Our target was BT9727_0768, a protein of the UPF0342 family from Bacillus thuringiensis subsp. konkukian. The site was an almost entirely helical surface, where glutamines and glutamates lay among hydrophobic side chains.

This was the target's sequence: MTKNIHDVAYELQKAIAENDDFKTLKESYAAVQADAASKNLFDEFRTMQLSLQQKMMQGQEITEEDNQQAQEVVVRIQQDAKITKLMETEQRLNVVIGDVNKIIMKPLEELYSAQQQA

We compared a series of variants of an antibody Fv, beginning with these heavy and light variable domains: VH: EVQLVQSGAEVKKPGESLKISCKGSGYNFYSTMIGWVRQMPGKGLEWMGIIYVFQSYTRYSPSFQGQVTISADKSITTAYLQWSSLKASDTAMYYCARVFVFFLYNYWGQGTLVTVSS VL: DIVMTQTPLSSPVTLGQPASISCRSSQSLESIFNMGSLSWLQQRPGQPPRLLIYDISNRFSGVPDRFSGSGAGTDFTLKISRVEAEDVGVYYCMQTVTLPHTFGGGTKVEIK

Folding the sequences together gives this model.
Amino acid sequence: MTKNIHDVAYELQKAIAENDDFKTLKESYAAVQADAASKNLFDEFRTMQLSLQQKMMQGQEITEEDNQQAQEVVVRIQQDAKITKLMETEQRLNVVIGDVNKIIMKPLEELYSAQQQA
Amino acid sequence: EVQLVQSGAEVKKPGESLKISCKGSGYNFYSTMIGWVRQMPGKGLEWMGIIYVFQSYTRYSPSFQGQVTISADKSITTAYLQWSSLKASDTAMYYCARVFVFFLYNYWGQGTLVTVSS
Amino acid sequence: DIVMTQTPLSSPVTLGQPASISCRSSQSLESIFNMGSLSWLQQRPGQPPRLLIYDISNRFSGVPDRFSGSGAGTDFTLKISRVEAEDVGVYYCMQTVTLPHTFGGGTKVEIK
């Protein structure tokens, strides 16, 4: 019995979309977006994060002023219940996705393990 | 340039109080984070908590919540770790570290050895 | 809490030979919301820890190029291309992605 691998992949996509952790992530994201204070803070955090990551990737110096501004935002993020919930739910979904990836890679892992002996 | 200087070694008896210090120099004290780490004799590193010095905002490891107090005097960029009632199991080396943007523990104090014995 | 597991616990190495240290996290350290990352610390005998590698693969200032980091997801590696006498000590991985921040159990590198 041969299945089309892409048809099975789309079934997996549907299962992920119906996963309880994914649903909780969507609810947490919506909760952040619906609260103006949380939304604005989250947007500020993302803008800062991307800007600093770009500076580090380009070899630019992160100044003490950059550090101070980043830490002030991080403190406010850690005090926001909606944003911390969003981060928690994303982490739980990442565990599910990681498990799925291990399953997908299993045939290759077993093939190479049988030949290597360690 | 950046230096963290900790207070000297302590020999105490169970039930006594203790406050040890970590003074930073060579960096911007408006946005200072200091982490505290325990190393029991012959053991690995254990994260105790972190303080955002300027904001006086602290977060503790669940294992240390209620067991120690982390505080700071931002006017002199000094962080403190204190016990109200020491136990023999508190015998350990205690390190402070300056924490930079993206939670980089980039500079460490020399350590304070605390010995608690009857 | 994210559990960090290091292997091996002890790595005796002949001078000039490579050493490889593995670190596995109990959950992925990848996230678009990451405020931290995976770091490697070195603790020489009788000394405080020092930062070697940050953000998986970036050497901190003053760290020799014989140290390199790699990895993704839950699996990370620190390599020392040619072990020198000054490299003796205990190496820790550390995640700063979520609170509480957590360390691996350590890997002792020693000269055989």
């Amino acid at each position: 019995m041969t299945k089309n691998i892409h048809d099975v992949a789309y079934e997996l996509q549907k299962a992920i979309a119906e996963n309880d952790d994914f649903k909780t992530l969507k609810e947490s994201y919506a909760a952040v977006q619906a609260d103006a204070a949380s939304k604005n803070l989250f947007d500020e955090f993302r803008t800062m994060q991307l800007s600093l990551q770009q500076k580090m990737m380009q070899g630019q110096e992160i100044t003490e002023e950059d550090n101070q501004q980043a830490q002030e935002v991080v403190v406010r993020i850690q005090q926001d219940a909606k944003i911390t919930k969003l981060m928690e739910t994303e982490q739980r979904l990442n565990v599910v996705i990681g498990d799925v990836n291990k399953i997908i890679m299993k045939p290759l892992e077993e093939l190479y393990s049988a030949q290597q002996q360690a | 340039e950046v230096q963290l200087v900790q207070s000297g070694a302590e020999v105490k008896k169970p039930g006594e109080s203790l406050k040890i210090s970590c003074k930073g120099s060579g960096y911007n004290f408006y946005s200072t984070m200091i982490g505290w780490v325990r190393q029991m004799p012959g053991k690995g590193l254990e994260w105790m908590g972190i303080i955002y010095v300027f904001q006086s905002y602290t977060r503790y490891s669940p294992s240390f919540q209620g067991q120690v107090t982390i505080s700071a005097d931002k006017s002199i960029t000094t962080a403190y770790l204190q016990w109200s009632s020491l136990k023999a199991s508190d015998t350990a080396m205690y390190y402070c570290a300056r924490v930079f943007v993206f939670f980089l523990y980039n500079y460490w104090g020399q350590g304070t050895l605390v010995t608690v014995s009857s | 809490d994210i559990v960090m597991t290091q292997t091996p616990l002890s790595s005796p190495v002949t001078l000039g030979q490579p050493a490889s240290i593995s670190c596995r996290s109990s959950q992925s350290l990848e996230s678009i919301f990451n405020m931290g990352s995976l770091s490697w610390l070195q603790q020489r005998p009788g000394q405080p820890p020092r930062l070697l590698i940050y953000d998986i693969s970036n050497r901190f200032s003053g760290v020799p190029d014989r140290f390199s980091g790699s990895g993704a997801g839950t699996d990370f590696t620190l390599k020392i291309s040619r072990v020198e006498a000054e490299d003796v000590g205990v190496y820790y991985c550390m995640q700063t992605v979520t609170l509480p921040h957590t360390f691996g159990g350590g890997t002792k590198v020693e000269i055989k």

Nothing here was measured experimentally; both the structures and the effects on binding were computational predictions. The prefixes H: and L: mark the antibody's heavy and light chains, and residues without a prefix belong to the target. Numbering runs sequentially along each chain.

The first mutant had tyrosine in place of H:Thr32, a CDR-H1 residue that only grazed Gln71. The modelled interaction got stronger, and the substitution was kept. The tyrosine lay against Glu64 and Asn67, and Glu64 exchanged its salt bridge with H:Arg98 for a hydrogen bond to the backbone of H:Asn28. The large ring probably covered a stretch of helix that threonine could not reach.

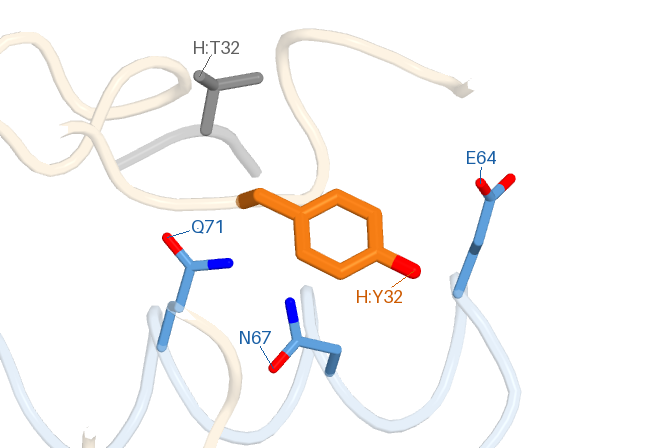
Tyrosine in place of H:Thr32 near Glu64, Asn67 and Gln71, with the old side chain gray, the new one orange and the target's residues blue. These views use one predicted model apiece and draw its polar contacts as dashes; a bond that most other predictions lack is treated as absent in the text.

Next came aspartate in place of H:Gln55, together with proline in place of H:Phe102. The glutamine, in CDR-H2, had touched Glu72 and Val75, while the phenylalanine, in CDR-H3, had rested on Leu52, Gln53 and Met56. Computed binding went down, and the pair was dropped. Aspartate only brushed Val75, and proline hardly reached Gln71. Uncovering a hydrophobic patch was a likely cost, although a negative charge near Glu72 could also have contributed.

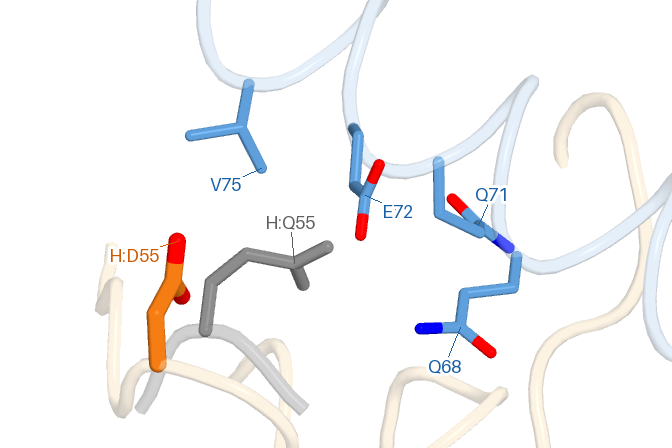
Aspartate in place of H:Gln55, with Gln68, Gln71, Glu72 and Val75.

In CDR-L1, lysine was tried in place of L:Ser31, which had been hydrogen-bonded to Glu90. This was predicted to impair binding, so serine stayed. Lysine bonded to Gln91 and lay along Asn94, leaving Glu90 behind. Despite its complementary charge, it was perhaps too long to serve a carboxylate that a short hydroxyl had met neatly.

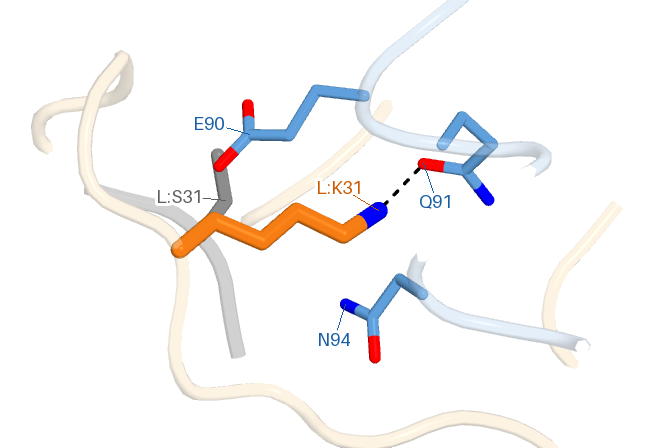
Lysine in place of L:Ser31, beside Glu90, Gln91 and Asn94.

Another mutant combined phenylalanine in place of L:Glu30 with arginine in place of L:Thr98. The glutamate had bonded to Asn94 through its backbone, and the threonine, in CDR-L3, had scarcely met Gln91. The pair was slightly superior by the score and became the best design so far. Phenylalanine preserved the backbone bond. Arginine formed a salt bridge with Glu90, bonded to the backbone of Met87 and leaned on Gln91. Its longer reach was a plausible source of the gain, though this comparison could not separate the substitutions.

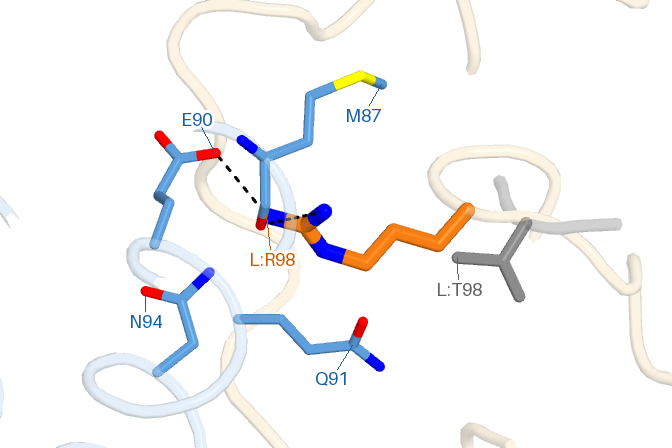
Arginine in place of L:Thr98, among Met87, Glu90, Gln91 and Asn94.

Glutamate then went back in place of L:Phe30, whose backbone held Asn94. Computed binding was about the same, and the design retained phenylalanine. Glutamate made the same bond, as one might expect when the main chain does the work. That pointed to arginine as the likelier cause of the preceding small gain.

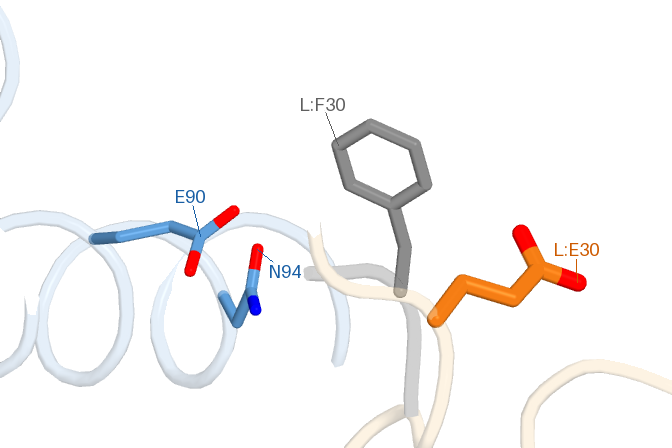
Glutamate in place of L:Phe30, near Glu90 and Asn94.

The next pair was serine in place of H:Phe100 and phenylalanine in place of L:Ile32. The old CDR-H3 ring had covered Ile62 and Asn67. The isoleucine had touched Phe42 and Arg46, with backbone bonds to Arg46, Gln49 and Glu90. The combination was predicted to be harmless, but was not adopted. Serine just skimmed Asn67, while the new phenylalanine kept the backbone bonds and the contact with Arg46. H:Phe102 picked up Ile62, which may have compensated for the missing ring.

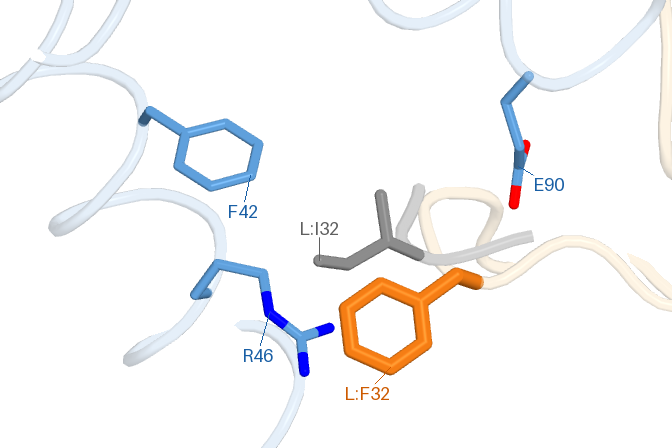
Phenylalanine in place of L:Ile32, with Phe42, Arg46 and Glu90.

Further along CDR-L1 came phenylalanine in place of L:Met35, which had nestled against Phe45, Met48 and Gln49. The modelled interaction held roughly steady, and methionine remained. The ring touched Phe45, Met48, Ala70 and Val74, while neighbouring contacts were both gained and lost. This largely nonpolar patch seemed to accept either a flexible or an aromatic hydrophobic side chain.

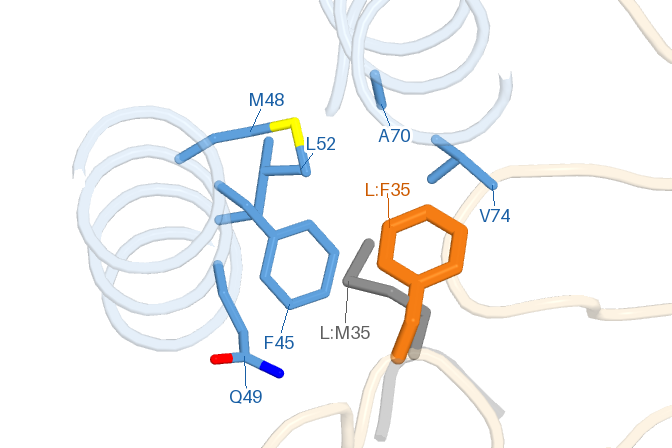
Phenylalanine in place of L:Met35, among Phe45, Met48, Gln49, Leu52, Ala70 and Val74.

On the heavy chain, threonine in place of H:Met33 was paired with leucine in place of H:Arg59. The methionine had lain against Gln71, and the arginine had hydrogen-bonded to Gln78. Computed binding hardly moved, so neither substitution was carried forward. Threonine bonded to Gln71 through both backbone and side chain, whereas leucine made only glancing contact with Gln78. Polar contacts gained at one glutamine may have offset those lost at the other.

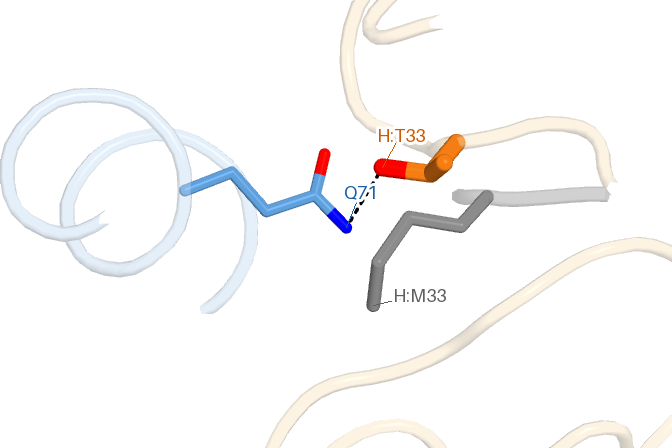
Threonine in place of H:Met33, next to Gln71.

Then we had asparagine in place of H:Met33 and valine in place of H:Tyr52. Both original residues had touched Gln71, and the CDR-H2 tyrosine had also covered Val74 and Val75 and bonded to Gln78. By the score, this mutant was about level with the best design so far, which stood. Both new side chains merely grazed Gln71. H:Asn28 gained contact with Glu64, and H:Phe100 with Leu52, but the contacts did not clearly explain why losing the tyrosine cost so little.

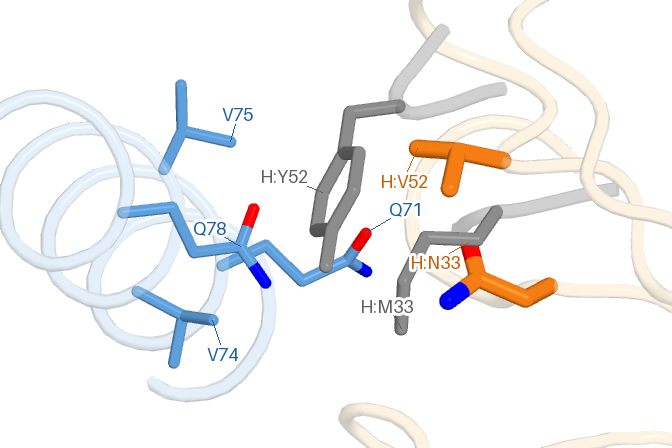
Valine in place of H:Tyr52 and asparagine in place of H:Met33, with Gln71, Val74, Val75 and Gln78.

The following mutant carried proline in place of H:Phe54 and phenylalanine in place of H:Val101. The old CDR-H2 ring had rested on Gln68. The valine, in CDR-H3, had touched Asn67 and Ala70, with its backbone bonded to Asn67. The pair was predicted to be harmful and was set aside. Proline made no lasting contact, and the new ring reached Phe45, Met48, Leu52, Ala70 and Val74 but lost the backbone bond. H:Tyr32 also came off Glu64, and H:Tyr52 off Val74 and Val75. The added bulk may have displaced these neighbours, or proline may have distorted its loop.

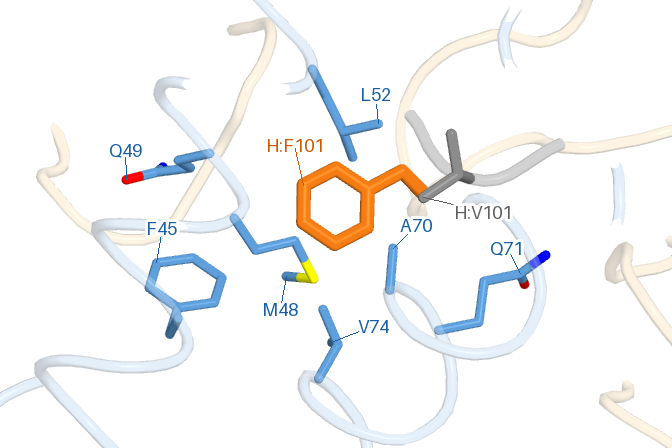
Phenylalanine in place of H:Val101, among Phe45, Met48, Gln49, Leu52, Ala70, Gln71 and Val74.

In CDR-H1, leucine was put in place of H:Ser31, which had bonded to Gln68 through its hydroxyl and to Asn67 and Gln71 through its backbone. Predicted binding was essentially unchanged, and serine was retained. Leucine kept the backbone bonds and settled against Glu64 and Gln68, apparently a fair exchange for the hydroxyl's bond.

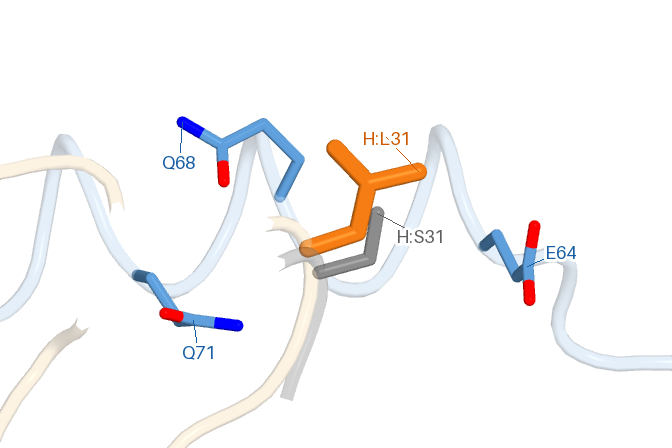
Leucine in place of H:Ser31, beside Glu64, Gln68 and Gln71.

Next was tyrosine in place of L:Phe33, whose ring sat among Phe42, Phe45, Ile83, Leu86 and Met87. The modelled interaction got weaker, so phenylalanine stayed. Tyrosine still met Phe42, Leu86 and Met87 and now touched Glu90, but it lost Phe45 and Ile83. A hydroxyl is costly to bury without a partner, and it probably shifted the ring within this oily pocket.

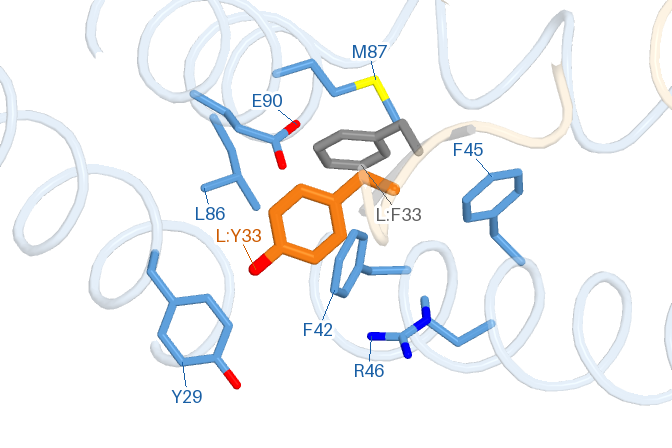
Tyrosine in place of L:Phe33, with the target's Tyr29, Phe42, Phe45, Arg46, Leu86, Met87 and Glu90.

Alanine in place of H:Phe54 then came with glutamine in place of H:Phe100. The first ring had contacted Gln68, and the second Ile62 and Asn67. Computed binding went up, making this the best design so far. Alanine had no consistent contact, and glutamine only brushed Asn67. Elsewhere, however, H:Val101 gained Leu52, H:Phe102 gained Gln49 and L:Met35 gained Ile77. Removing bulk may have let the loops settle more closely, though neither substitution could be credited alone.

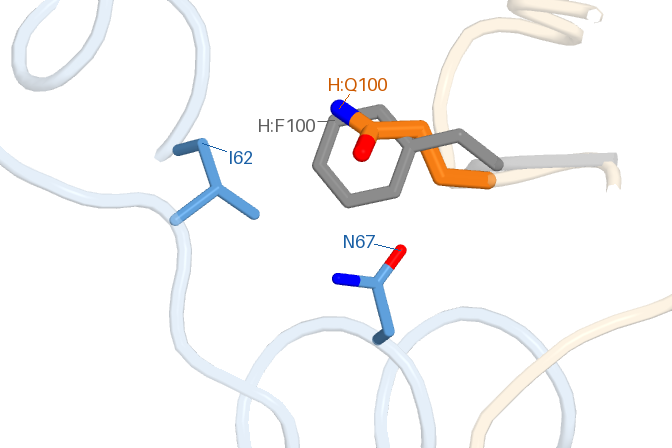
Glutamine in place of H:Phe100, near Ile62 and Asn67.

On that background, alanine was tried in place of H:Tyr32, which still lay over Glu64 and Asn67. This mutant was inferior by the score and was not kept. Alanine made only a faint contact with Gln71, and CDR-H3 lost contacts with Gln49, Leu52 and Gln53. A methyl group presumably could not span the gap that the ring had filled.

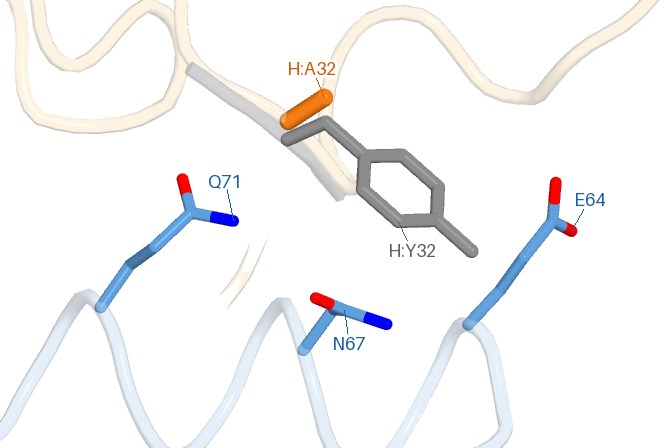
Alanine in place of H:Tyr32, with Glu64, Asn67 and Gln71.

Another mutant had threonine in place of H:Tyr32 and glutamine in place of L:Ser28. The tyrosine had covered Glu64 and Asn67, while the serine had hardly reached Asn94. Together they were predicted to impair binding, and both were discarded. Threonine just skimmed Gln71, and glutamine did the same at Asn94 and Asn101. Given the single substitutions at the heavy-chain position, the missing ring was the likelier cause.

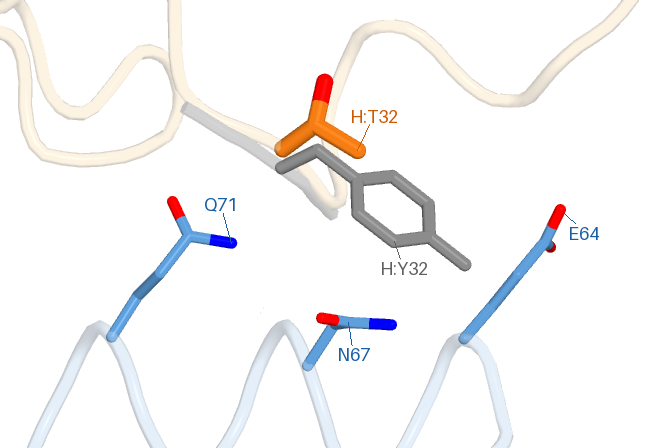
Threonine in place of H:Tyr32, beside Glu64, Asn67 and Gln71.

Glycine in place of H:Ser31 was combined with asparagine in place of L:Ile32. In this design the serine had touched Glu64 and made a backbone bond to Gln71, and the isoleucine's backbone had bonded to Glu90. Computed binding went down, leaving the design as it was. Glycine lay only loosely by Asn67, Gln68 and Gln71, although asparagine added a backbone bond to Gln49 and a side-chain bond to Glu90. Glycine may have made its loop too flexible, or the asparagine's bonds may not have repaid the cost of shedding water.

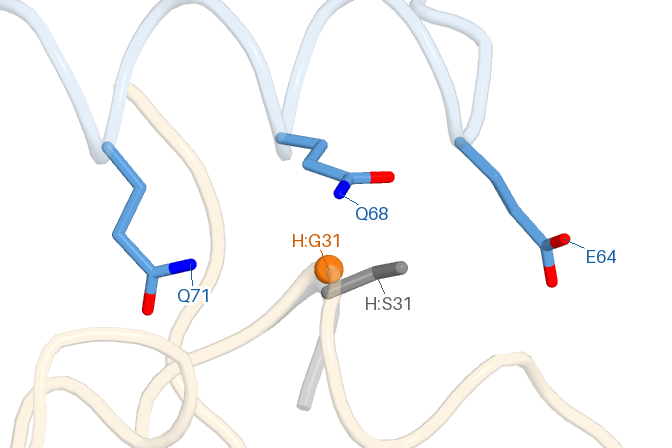
Glycine in place of H:Ser31, near Glu64, Gln68 and Gln71.

Tyrosine was also tried in place of L:Arg98, which had paired with Glu90, bonded to the backbone of Met87 and leaned on Gln91. The substitution was predicted to be harmless but no real help, so arginine stayed. Tyrosine kept the Gln91 contact and hydrogen-bonded to Asn94. The salt bridge thus seemed replaceable by another long side chain with a polar tip.

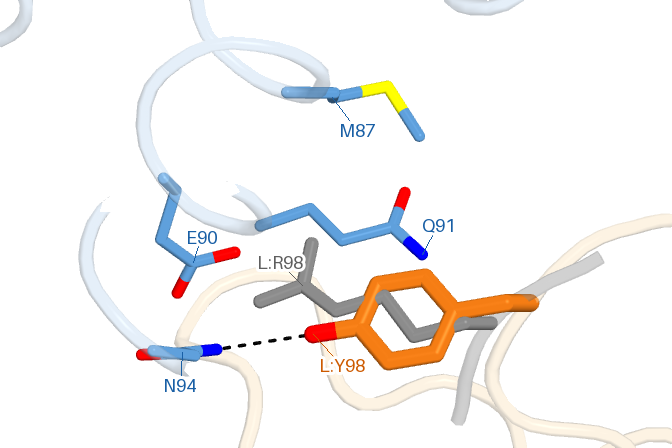
Tyrosine in place of L:Arg98, among Met87, Glu90, Gln91 and Asn94.

The best design overall therefore had tyrosine in place of H:Thr32, alanine in place of H:Phe54, glutamine in place of H:Phe100, phenylalanine in place of L:Glu30 and arginine in place of L:Thr98. It was far superior to the starting design by the score, and its interface was predicted with confidence.

This was its sequence: VH: EVQLVQSGAEVKKPGESLKISCKGSGYNFYSYMIGWVRQMPGKGLEWMGIIYVAQSYTRYSPSFQGQVTISADKSITTAYLQWSSLKASDTAMYYCARVQVFFLYNYWGQGTLVTVSS VL: DIVMTQTPLSSPVTLGQPASISCRSSQSLFSIFNMGSLSWLQQRPGQPPRLLIYDISNRFSGVPDRFSGSGAGTDFTLKISRVEAEDVGVYYCMQTVRLPHTFGGGTKVEIK

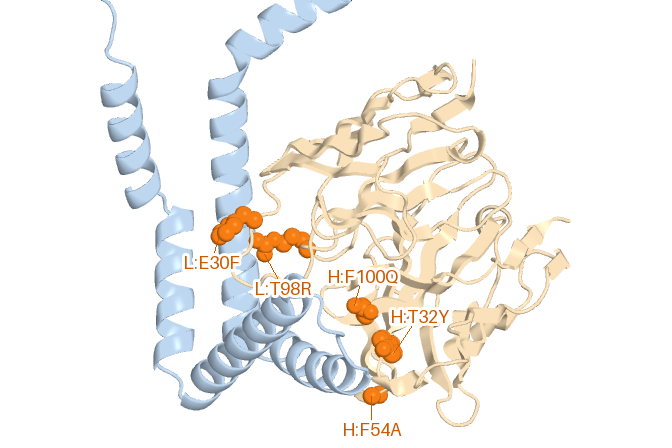
The whole final complex, with the target pale blue, the antibody pale orange and the side chains that differ from the start as orange spheres.

So what did this target want from a binder? On the heavy chain, the predictions favored a large ring at H:32, lying over Glu64 and Asn67, and smaller residues than phenylalanine at H:54 and H:100, at least as the alanine and glutamine pair. H:Phe102 on Leu52 and Met56, and a compact H:Val101, also looked worth keeping, though that evidence came from paired substitutions. H:Tyr52 and H:Tyr57 covered the helix around Val75 and Gln78, but the former was replaceable in one pairing and the latter was never varied.

On the light chain, the predictions favored a nonpolar ring at L:33 in the pocket around Phe42 and Leu86, and a short hydrogen-bond donor at L:31 facing Glu90. Either methionine or phenylalanine suited L:35, and either arginine or tyrosine suited L:98, while L:30 worked through its backbone.

The predictions argued against shrinking H:Tyr32, adding a hydroxyl to L:Phe33 or putting lysine at L:31. More tentatively, they discouraged proline or glycine at the heavy-loop positions where those were tried. Above all, they favored side chains sized to the space available, since extra contacts at one residue often came with losses among its neighbours.